# Reading a minibinder's interface with a bacterial NAD(+) diphosphatase

The target is a bacterial NAD(+) diphosphatase, and the starting design is a 91-residue minibinder with three helices. All structures and binding outcomes here come from a prediction model, and none is measured.

Target sequence: MSAKYCHECRSKLTEKELENEGIIPFCPKCNQYRFPMYNVAVSMIVINKETNKILLVKQYGKPFYILVAGYVNRTEQLEHAVAREIKEETGMNVSSIKFNRTSFYEPSNVLMCNFTAFVENDSDFCVNEEIDDYSWFTYEDARKYIRENSLAAYFLNAYLDE

Starting binder sequence: NKDFDEEDLKELKRLLELMESVEEAKKNGKISEEKYEEKMSKLAEEFQVIRGHIYVALSRDDVSDERKQKIYEVFKKLWKIYTKFVMQLIQ

Folding the sequences together gives this model.
Amino acid sequence: MSAKYCHECRSKLTEKELENEGIIPFCPKCNQYRFPMYNVAVSMIVINKETNKILLVKQYGKPFYILVAGYVNRTEQLEHAVAREIKEETGMNVSSIKFNRTSFYEPSNVLMCNFTAFVENDSDFCVNEEIDDYSWFTYEDARKYIRENSLAAYFLNAYLDE
Amino acid sequence: NKDFDEEDLKELKRLLELMESVEEAKKNGKISEEKYEEKMSKLAEEFQVIRGHIYVALSRDDVSDERKQKIYEVFKKLWKIYTKFVMQLIQ
């Protein structure tokens, strides 16, 4: 969902060549280039260090297991967003994180940044209202039960295949 | 238009009401998942169109702090619904 309309005057954007930048969305009414912008989100492979199991969750009323994820706030570092989302949704404190990889999700114009996040144990585990269901899986079962043909599965399998 | 923020606020409130109605219908089992996604995708596109105008209105010196606060409170609720919906599409 890239911008098709000017954010100032709501006129439909055209396209115009900008030297050394290529073809950029342009508002002829404002006489202004409107450079594309996008949002950033994080998704996390959450691992319990005591049990060596991965947390998968069900959200949004859907019957599929996915990863804990959320948007990064303006001015927020990615590693802070990882810890914050995990704390907000599960009550757990992250002890360490590792960056894995990214993927750009074109339909919603979002850069997804995937991390592995370690928690020492699950003694503080308490899901909030956004989590419909959850399970802690062995690595083998996480691969089996994560939503097939999904970005979550791509991130998990890429991590497990390393 | 110098009063664009007034029209923005009215449009924003209407969009919030529509999104909340669709969310409520889903929670009560009154629409299918497919219909939910169809309706929310259309509303999400409408929100993206007005989103930039709201950012501009919130940054203008000729919009009162009181008006900015009203716009922001409605925007916050929409942003929460919007990002939740988008995230469920991504994964």

The binder's helix 3 lies against the target's strands. Binder W79, T83 and V86 touch target Y71, binder M87 covers target A69, G70, Y71 and M112, and binder I90 rests on target Y105, V110 and M112. Helices 1 and 2 meet a target loop running from C6 to R10, chiefly through binder F4, D8, E11 and H53. Elsewhere on helix 2, R51 hydrogen-bonds to target N39 and E37 forms a salt bridge with target K62.

Each round applies mutations to the incumbent, the best design so far, and compares the result with it. Mutations always refer to the binder.

## 1. Q48→F and T83→L

With Q48→F in helix 2 and T83→L in helix 3, the design is inferior by the score. Q48 has no stable partner in the incumbent, while T83 sits against target Y71. Both become larger and hydrophobic, but the variant cannot be placed reliably on the target, so there are no new contacts to explain the loss.

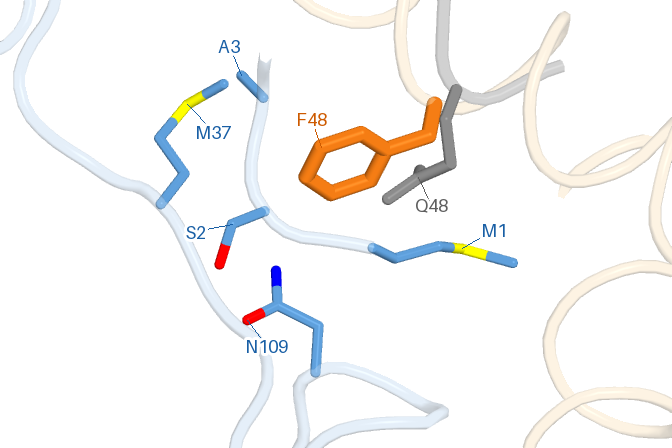
Q48→F with target M37 and N109 nearby; in the close-ups, the old side chain is gray, the new one orange and the target's residues blue. Each close-up shows one of several predicted models, with close polar atoms joined by dashes; only those that persist from model to model count as bonds in the text.

## 2. R51→E, M87→E, Q88→R and L89→V

Under R51→E, M87→E, Q88→R and L89→V, the modelled interface deteriorates. No dependable pose emerges, so only the old contacts offer clues. R51 bonds to target N39, Q88 to target K62, and the backbone of L89 to target Y105. M87→E puts a carboxylate on a largely nonpolar patch, where shedding water is costly, and Q88→R brings positive charge near that lysine. Either could contribute.

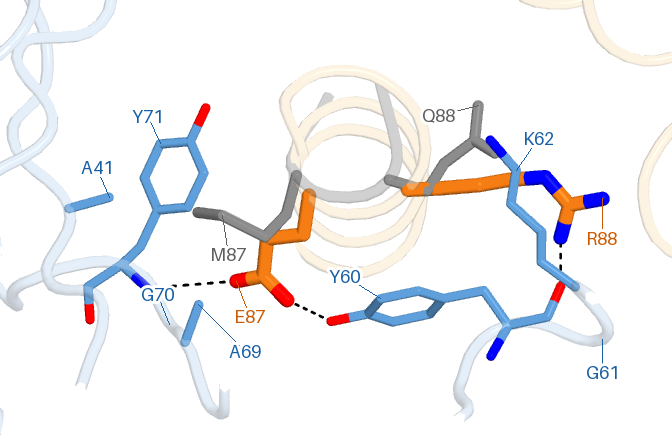
M87→E and Q88→R among target Y60, K62, A69, G70 and Y71.

## 3. Y82→I and Q91→Y

The pairing of Y82→I and Q91→Y proves inferior by the score. In the incumbent, Y82 only grazes target Y71, while the terminal Q91 lies against target I66 and hydrogen-bonds to the backbone of L67. A bulky ring may not fit where that slender amide does, though the variant's placement is too uncertain to tell.

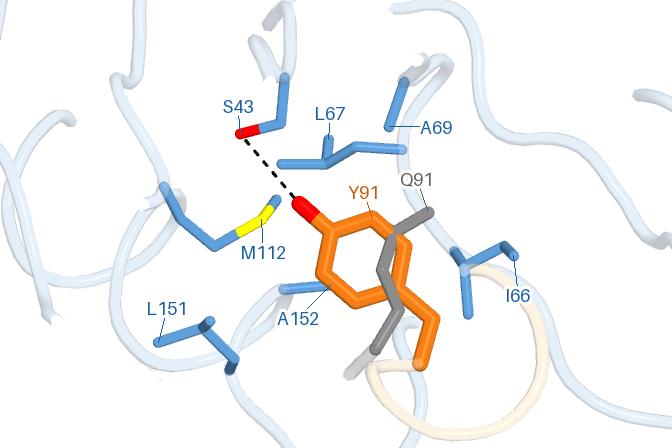
Q91→Y beside target I66, L67, L151 and A152.

## 4. K84→L and M87→D

K84→L and M87→D make the modelled interface deteriorate sharply, and again no trustworthy pose results. K84 normally leans on target Y60. Aspartate at 87 is both charged and too short to cover the surface that methionine does. Two losing rounds now share an acid here, which suggests a need for a nonpolar side chain, although neither tests it alone.

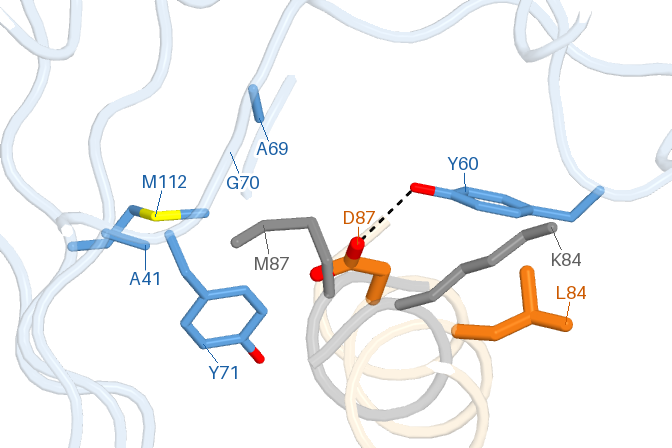
M87→D and K84→L near target Y60, A69, G70, Y71 and M112.

## 5. E11→F, Y82→R and I90→L

A design carrying E11→F, Y82→R and I90→L is far inferior by the score. Phenylalanine cannot make E11's salt bridge with target R10, and arginine replaces an aromatic ring with a charge. Leucine is as hydrophobic as isoleucine but branches differently, which could matter against target Y105, V110 and M112. With the pose unresolved, these remain possibilities.

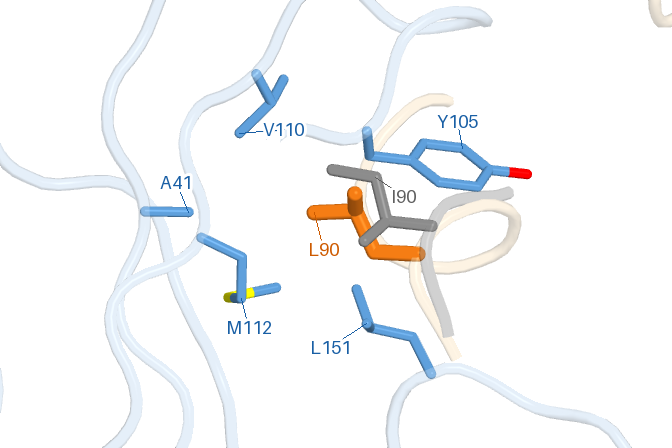
I90→L facing target Y105, V110 and M112.

## 6. E11→N and A44→V

After E11→N and A44→V, the design is about level by the score, and the incumbent stays. Asparagine gives up the salt bridge with target R10, and neither residue at 44 holds a contact. That bridge therefore seems dispensable, and its loss is an unlikely explanation for round 5.

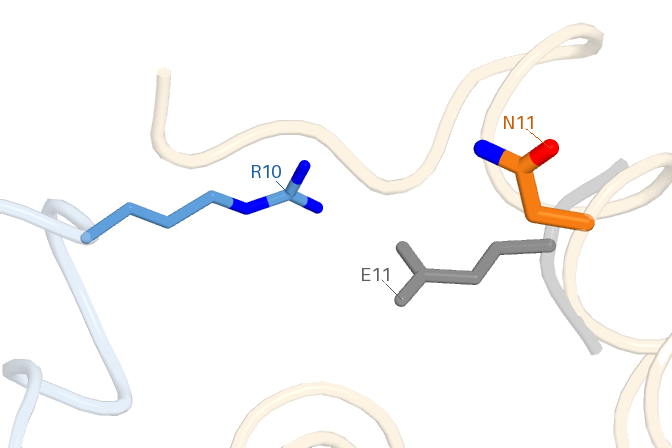
E11→N next to target R10.

## 7. R51→Q, H53→M and V56→T

With R51→Q, H53→M and V56→T, all in helix 2, the modelled interface improves, and this becomes the incumbent. Glutamine keeps the hydrogen bond to target N39 without a charge. Methionine gives up H53's hydrogen bonds to target C6, H7 and R10, but still nestles against H7 and R10. Threonine, about the size of valine, adds a hydroxyl that turns a glancing touch into a hydrogen bond with target H7. Binder W79 also gains contact with target N39.

The three mutations share the credit, and together they show that a design can advance while losing hydrogen bonds.

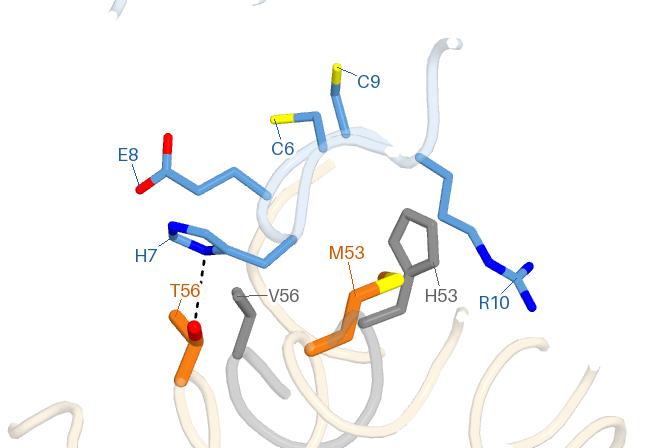
H53→M and V56→T along the target loop from C6 to R10.

## 8. K2→F and Q91→E

K2→F and Q91→E yield a design that is inferior by the score. Position 2 shifts from target C9 to E8. Glutamate at 91 still touches target I66, but the bond to the backbone of L67 disappears, and its own backbone bonds to target R147 instead. Glutamine's amide can donate a hydrogen bond and a carboxylate cannot, which may explain the lost link. New contacts from binder W79 to target N73 and from binder I90 to target S108 do not rescue the design.

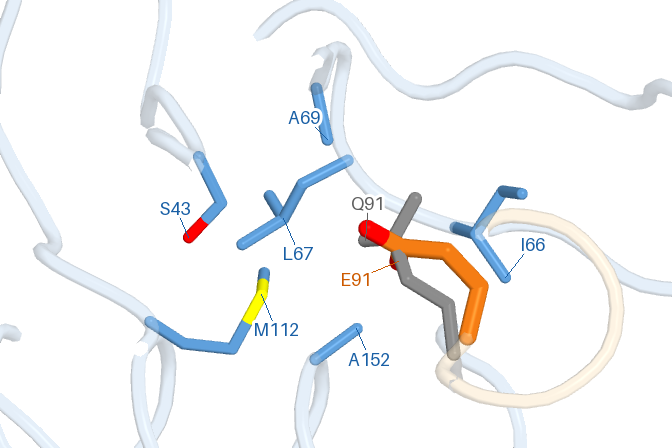
Q91→E near target I66, L67 and A152.

## 9. D8→S, E37→D and Y55→Q

The modelled interface is essentially unchanged by D8→S, E37→D and Y55→Q, so none is kept. Binder D8 only brushes target R10 in this incumbent, leaving serine little to lose. The shorter aspartate at 37 still forms the salt bridge with target K62, and position 55 has no lasting contact either way.

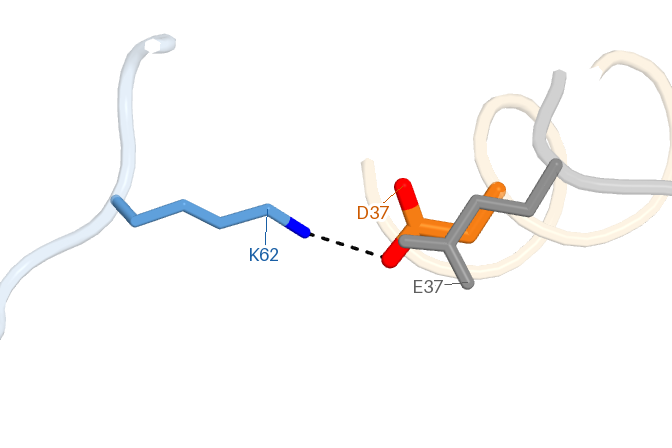
E37→D opposite target K62.

## 10. K84→R and V86→T

K84→R and V86→T give a design that is superior by the score, and both are carried forward. Arginine maintains the contact with target Y60, where its long chain and flat tip suit an aromatic ring. Threonine converts simple packing on target Y71 into a hydrogen bond, plausibly an advantage beside a tyrosine's polar edge. Binder I90 also reaches target Y71 and S108, and binder E45 pairs with target K4.

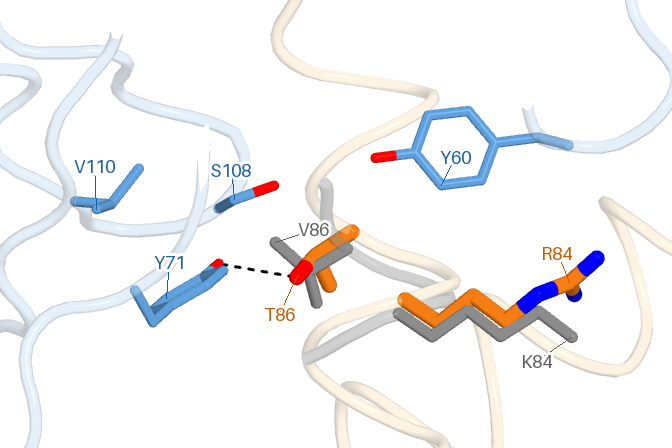
V86→T and K84→R with target Y60, Y71 and S108.

## 11. T56→R and Q88→M

T56→R with Q88→M leaves the design roughly tied by the score, and the incumbent stands. Arginine trades the hydrogen bond to target H7 for a salt bridge with target E8. Methionine touches target Y60 and K62 but loses glutamine's bond to the latter. Binder E45 lets go of target K4, and binder I90 of target Y71. Gains and losses may simply cancel.

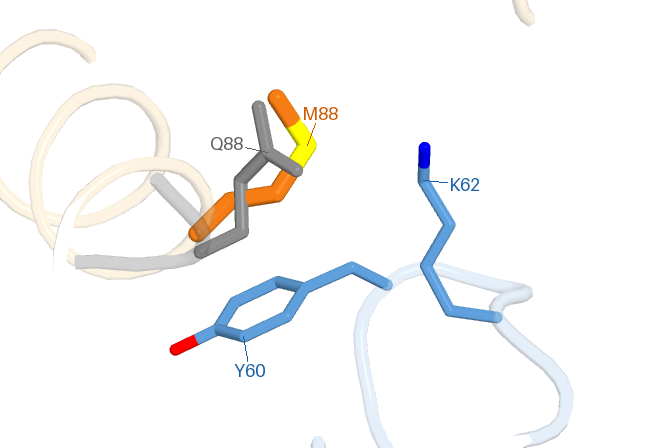
Q88→M beside target Y60 and K62.

## 12. M53→L, W79→Y, L89→Y and I90→V

When M53→L, W79→Y, L89→Y and I90→V are combined, the modelled interface deteriorates greatly. Leucine still covers target H7 and R10 and adds E8, while position 89 keeps its backbone bond to target Y105. The visible losses are where side chains shrink: tyrosine at 79 only skims target N39 and Y71, and valine at 90 no longer reaches target Y71 or S108. Binder Q51 also loses its bond to target N39, although Q91 gains a backbone bond to target A152. Thinner packing over the strands is a likely cause.

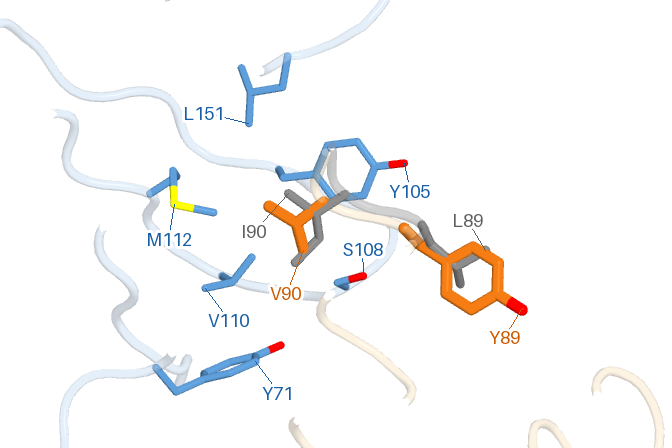
I90→V and L89→Y near target Y71, Y105, S108, V110 and M112.

## 13. Y72→K and K76→E

Y72→K and K76→E, both in helix 3, are superior by the score and enter the incumbent. Neither position has a persistent target contact before or after, and the links from binder E45 to target K4 and from binder I90 to target Y71 are lost. The contacts do not explain this gain. A lysine and a glutamate one turn apart could stabilize the helix, but that is conjecture.

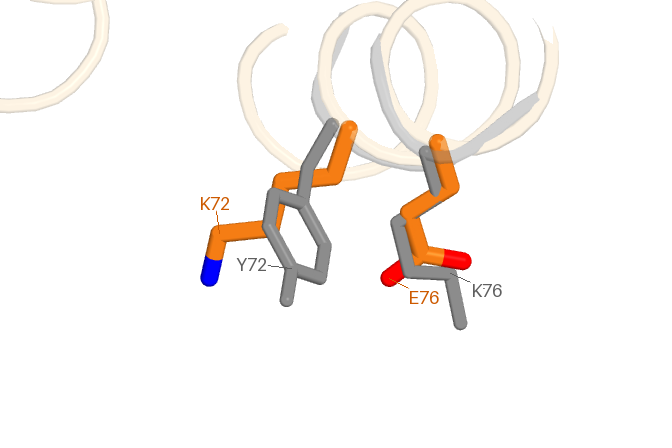
Y72→K and K76→E, with no target residue close enough to be drawn.

## 14. D5→A, G52→P, R60→K and T83→K

The modelled interface improves with D5→A, G52→P, R60→K and T83→K, and all four are kept. Glycine at 52 scarcely meets target H7 and M37, whereas proline's ring offers a nonpolar surface that settles on M37. Lysine at binder position 60 preserves the salt bridge with target E8, and lysine at 83 still lies against target Y71, presumably through its hydrocarbon stem. Position 5 stays out of contact.

Binder F4 gains target C9 and R10, and binder M53 gains target Y5, while binder M87 loses target M112. A closer fit around the target's N-terminal loop may account for the benefit.

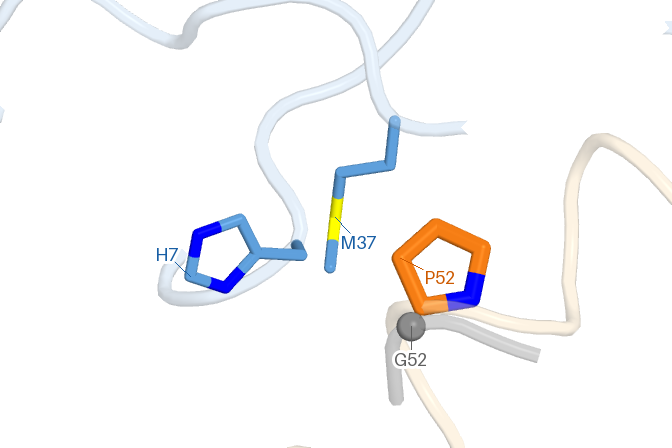
G52→P beside target H7 and M37.

## 15. E37→D, Y82→H and R84→V

E37→D, Y82→H and R84→V leave the design inferior by the score, so they are dropped. Unlike in round 9, aspartate at 37 fails to bridge to target K62. Y82 by now hydrogen-bonds to the backbone of target S108, and the shorter histidine loses that bond, only grazing target Y71. Valine at 84 still touches target Y60.

Binder Q51 loses target N39, and binder T56 slips off target E8. Added packing, from binder Y55 to target M37 and binder M87 to target M112, apparently does not offset the missing polar links.

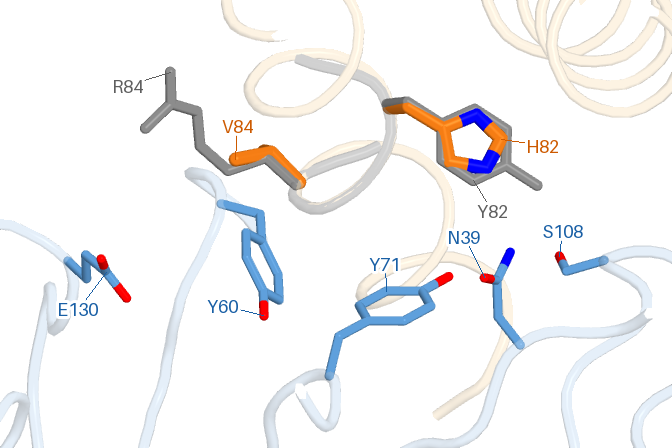
Y82→H and R84→V among target Y60, Y71 and S108.

## The best design

The incumbent from round 14 is the best overall. It is far superior to the start by the score, and its interface is predicted with confidence. It carries D5→A, R51→Q, G52→P, H53→M, V56→T, R60→K, Y72→K, K76→E, T83→K, K84→R and V86→T.

Final binder sequence: NKDFAEEDLKELKRLLELMESVEEAKKNGKISEEKYEEKMSKLAEEFQVIQPMIYTALSKDDVSDERKQKIKEVFEKLWKIYKRFTMQLIQ

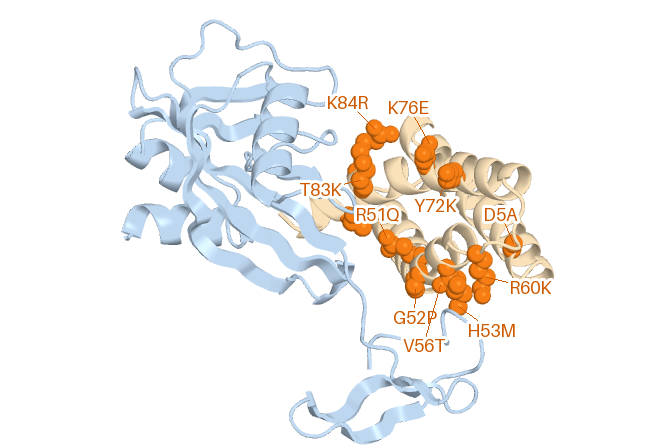
The whole final complex, with the target pale blue, the binder pale orange and the side chains that differ from the start as orange spheres.

## What this target wants from a binder

Every round changes several residues, so these preferences are inferences. Over the target's strands, the predictions favor full, well-fitted hydrophobic side chains on helix 3: W79 on target N39 and Y71, M87 on target A69 to Y71, and I90 on target Y105, V110 and M112. Alongside them, they favor a long side chain at 84 against target Y60, and polar groups with the right reach: Y82 to target S108, T86 to target Y71, and Q91 to the backbone of target L67.

On helix 2, the favored combination is a neutral amide at 51 for target N39, nonpolar residues at 52 and 53 for target M37 and the H7 loop, and threonine at 56, though arginine appears tolerated there. Binder E33 and E37 complement target K62, and binder K60 complements target E8. The acids at binder positions 8 and 11 seem optional.

The predictions argue against acids at 87 or 91, a ring at 91, a smaller ring at 79, short hydrophobic residues at 84, and replacing Y82 or I90, even with a close chemical relative.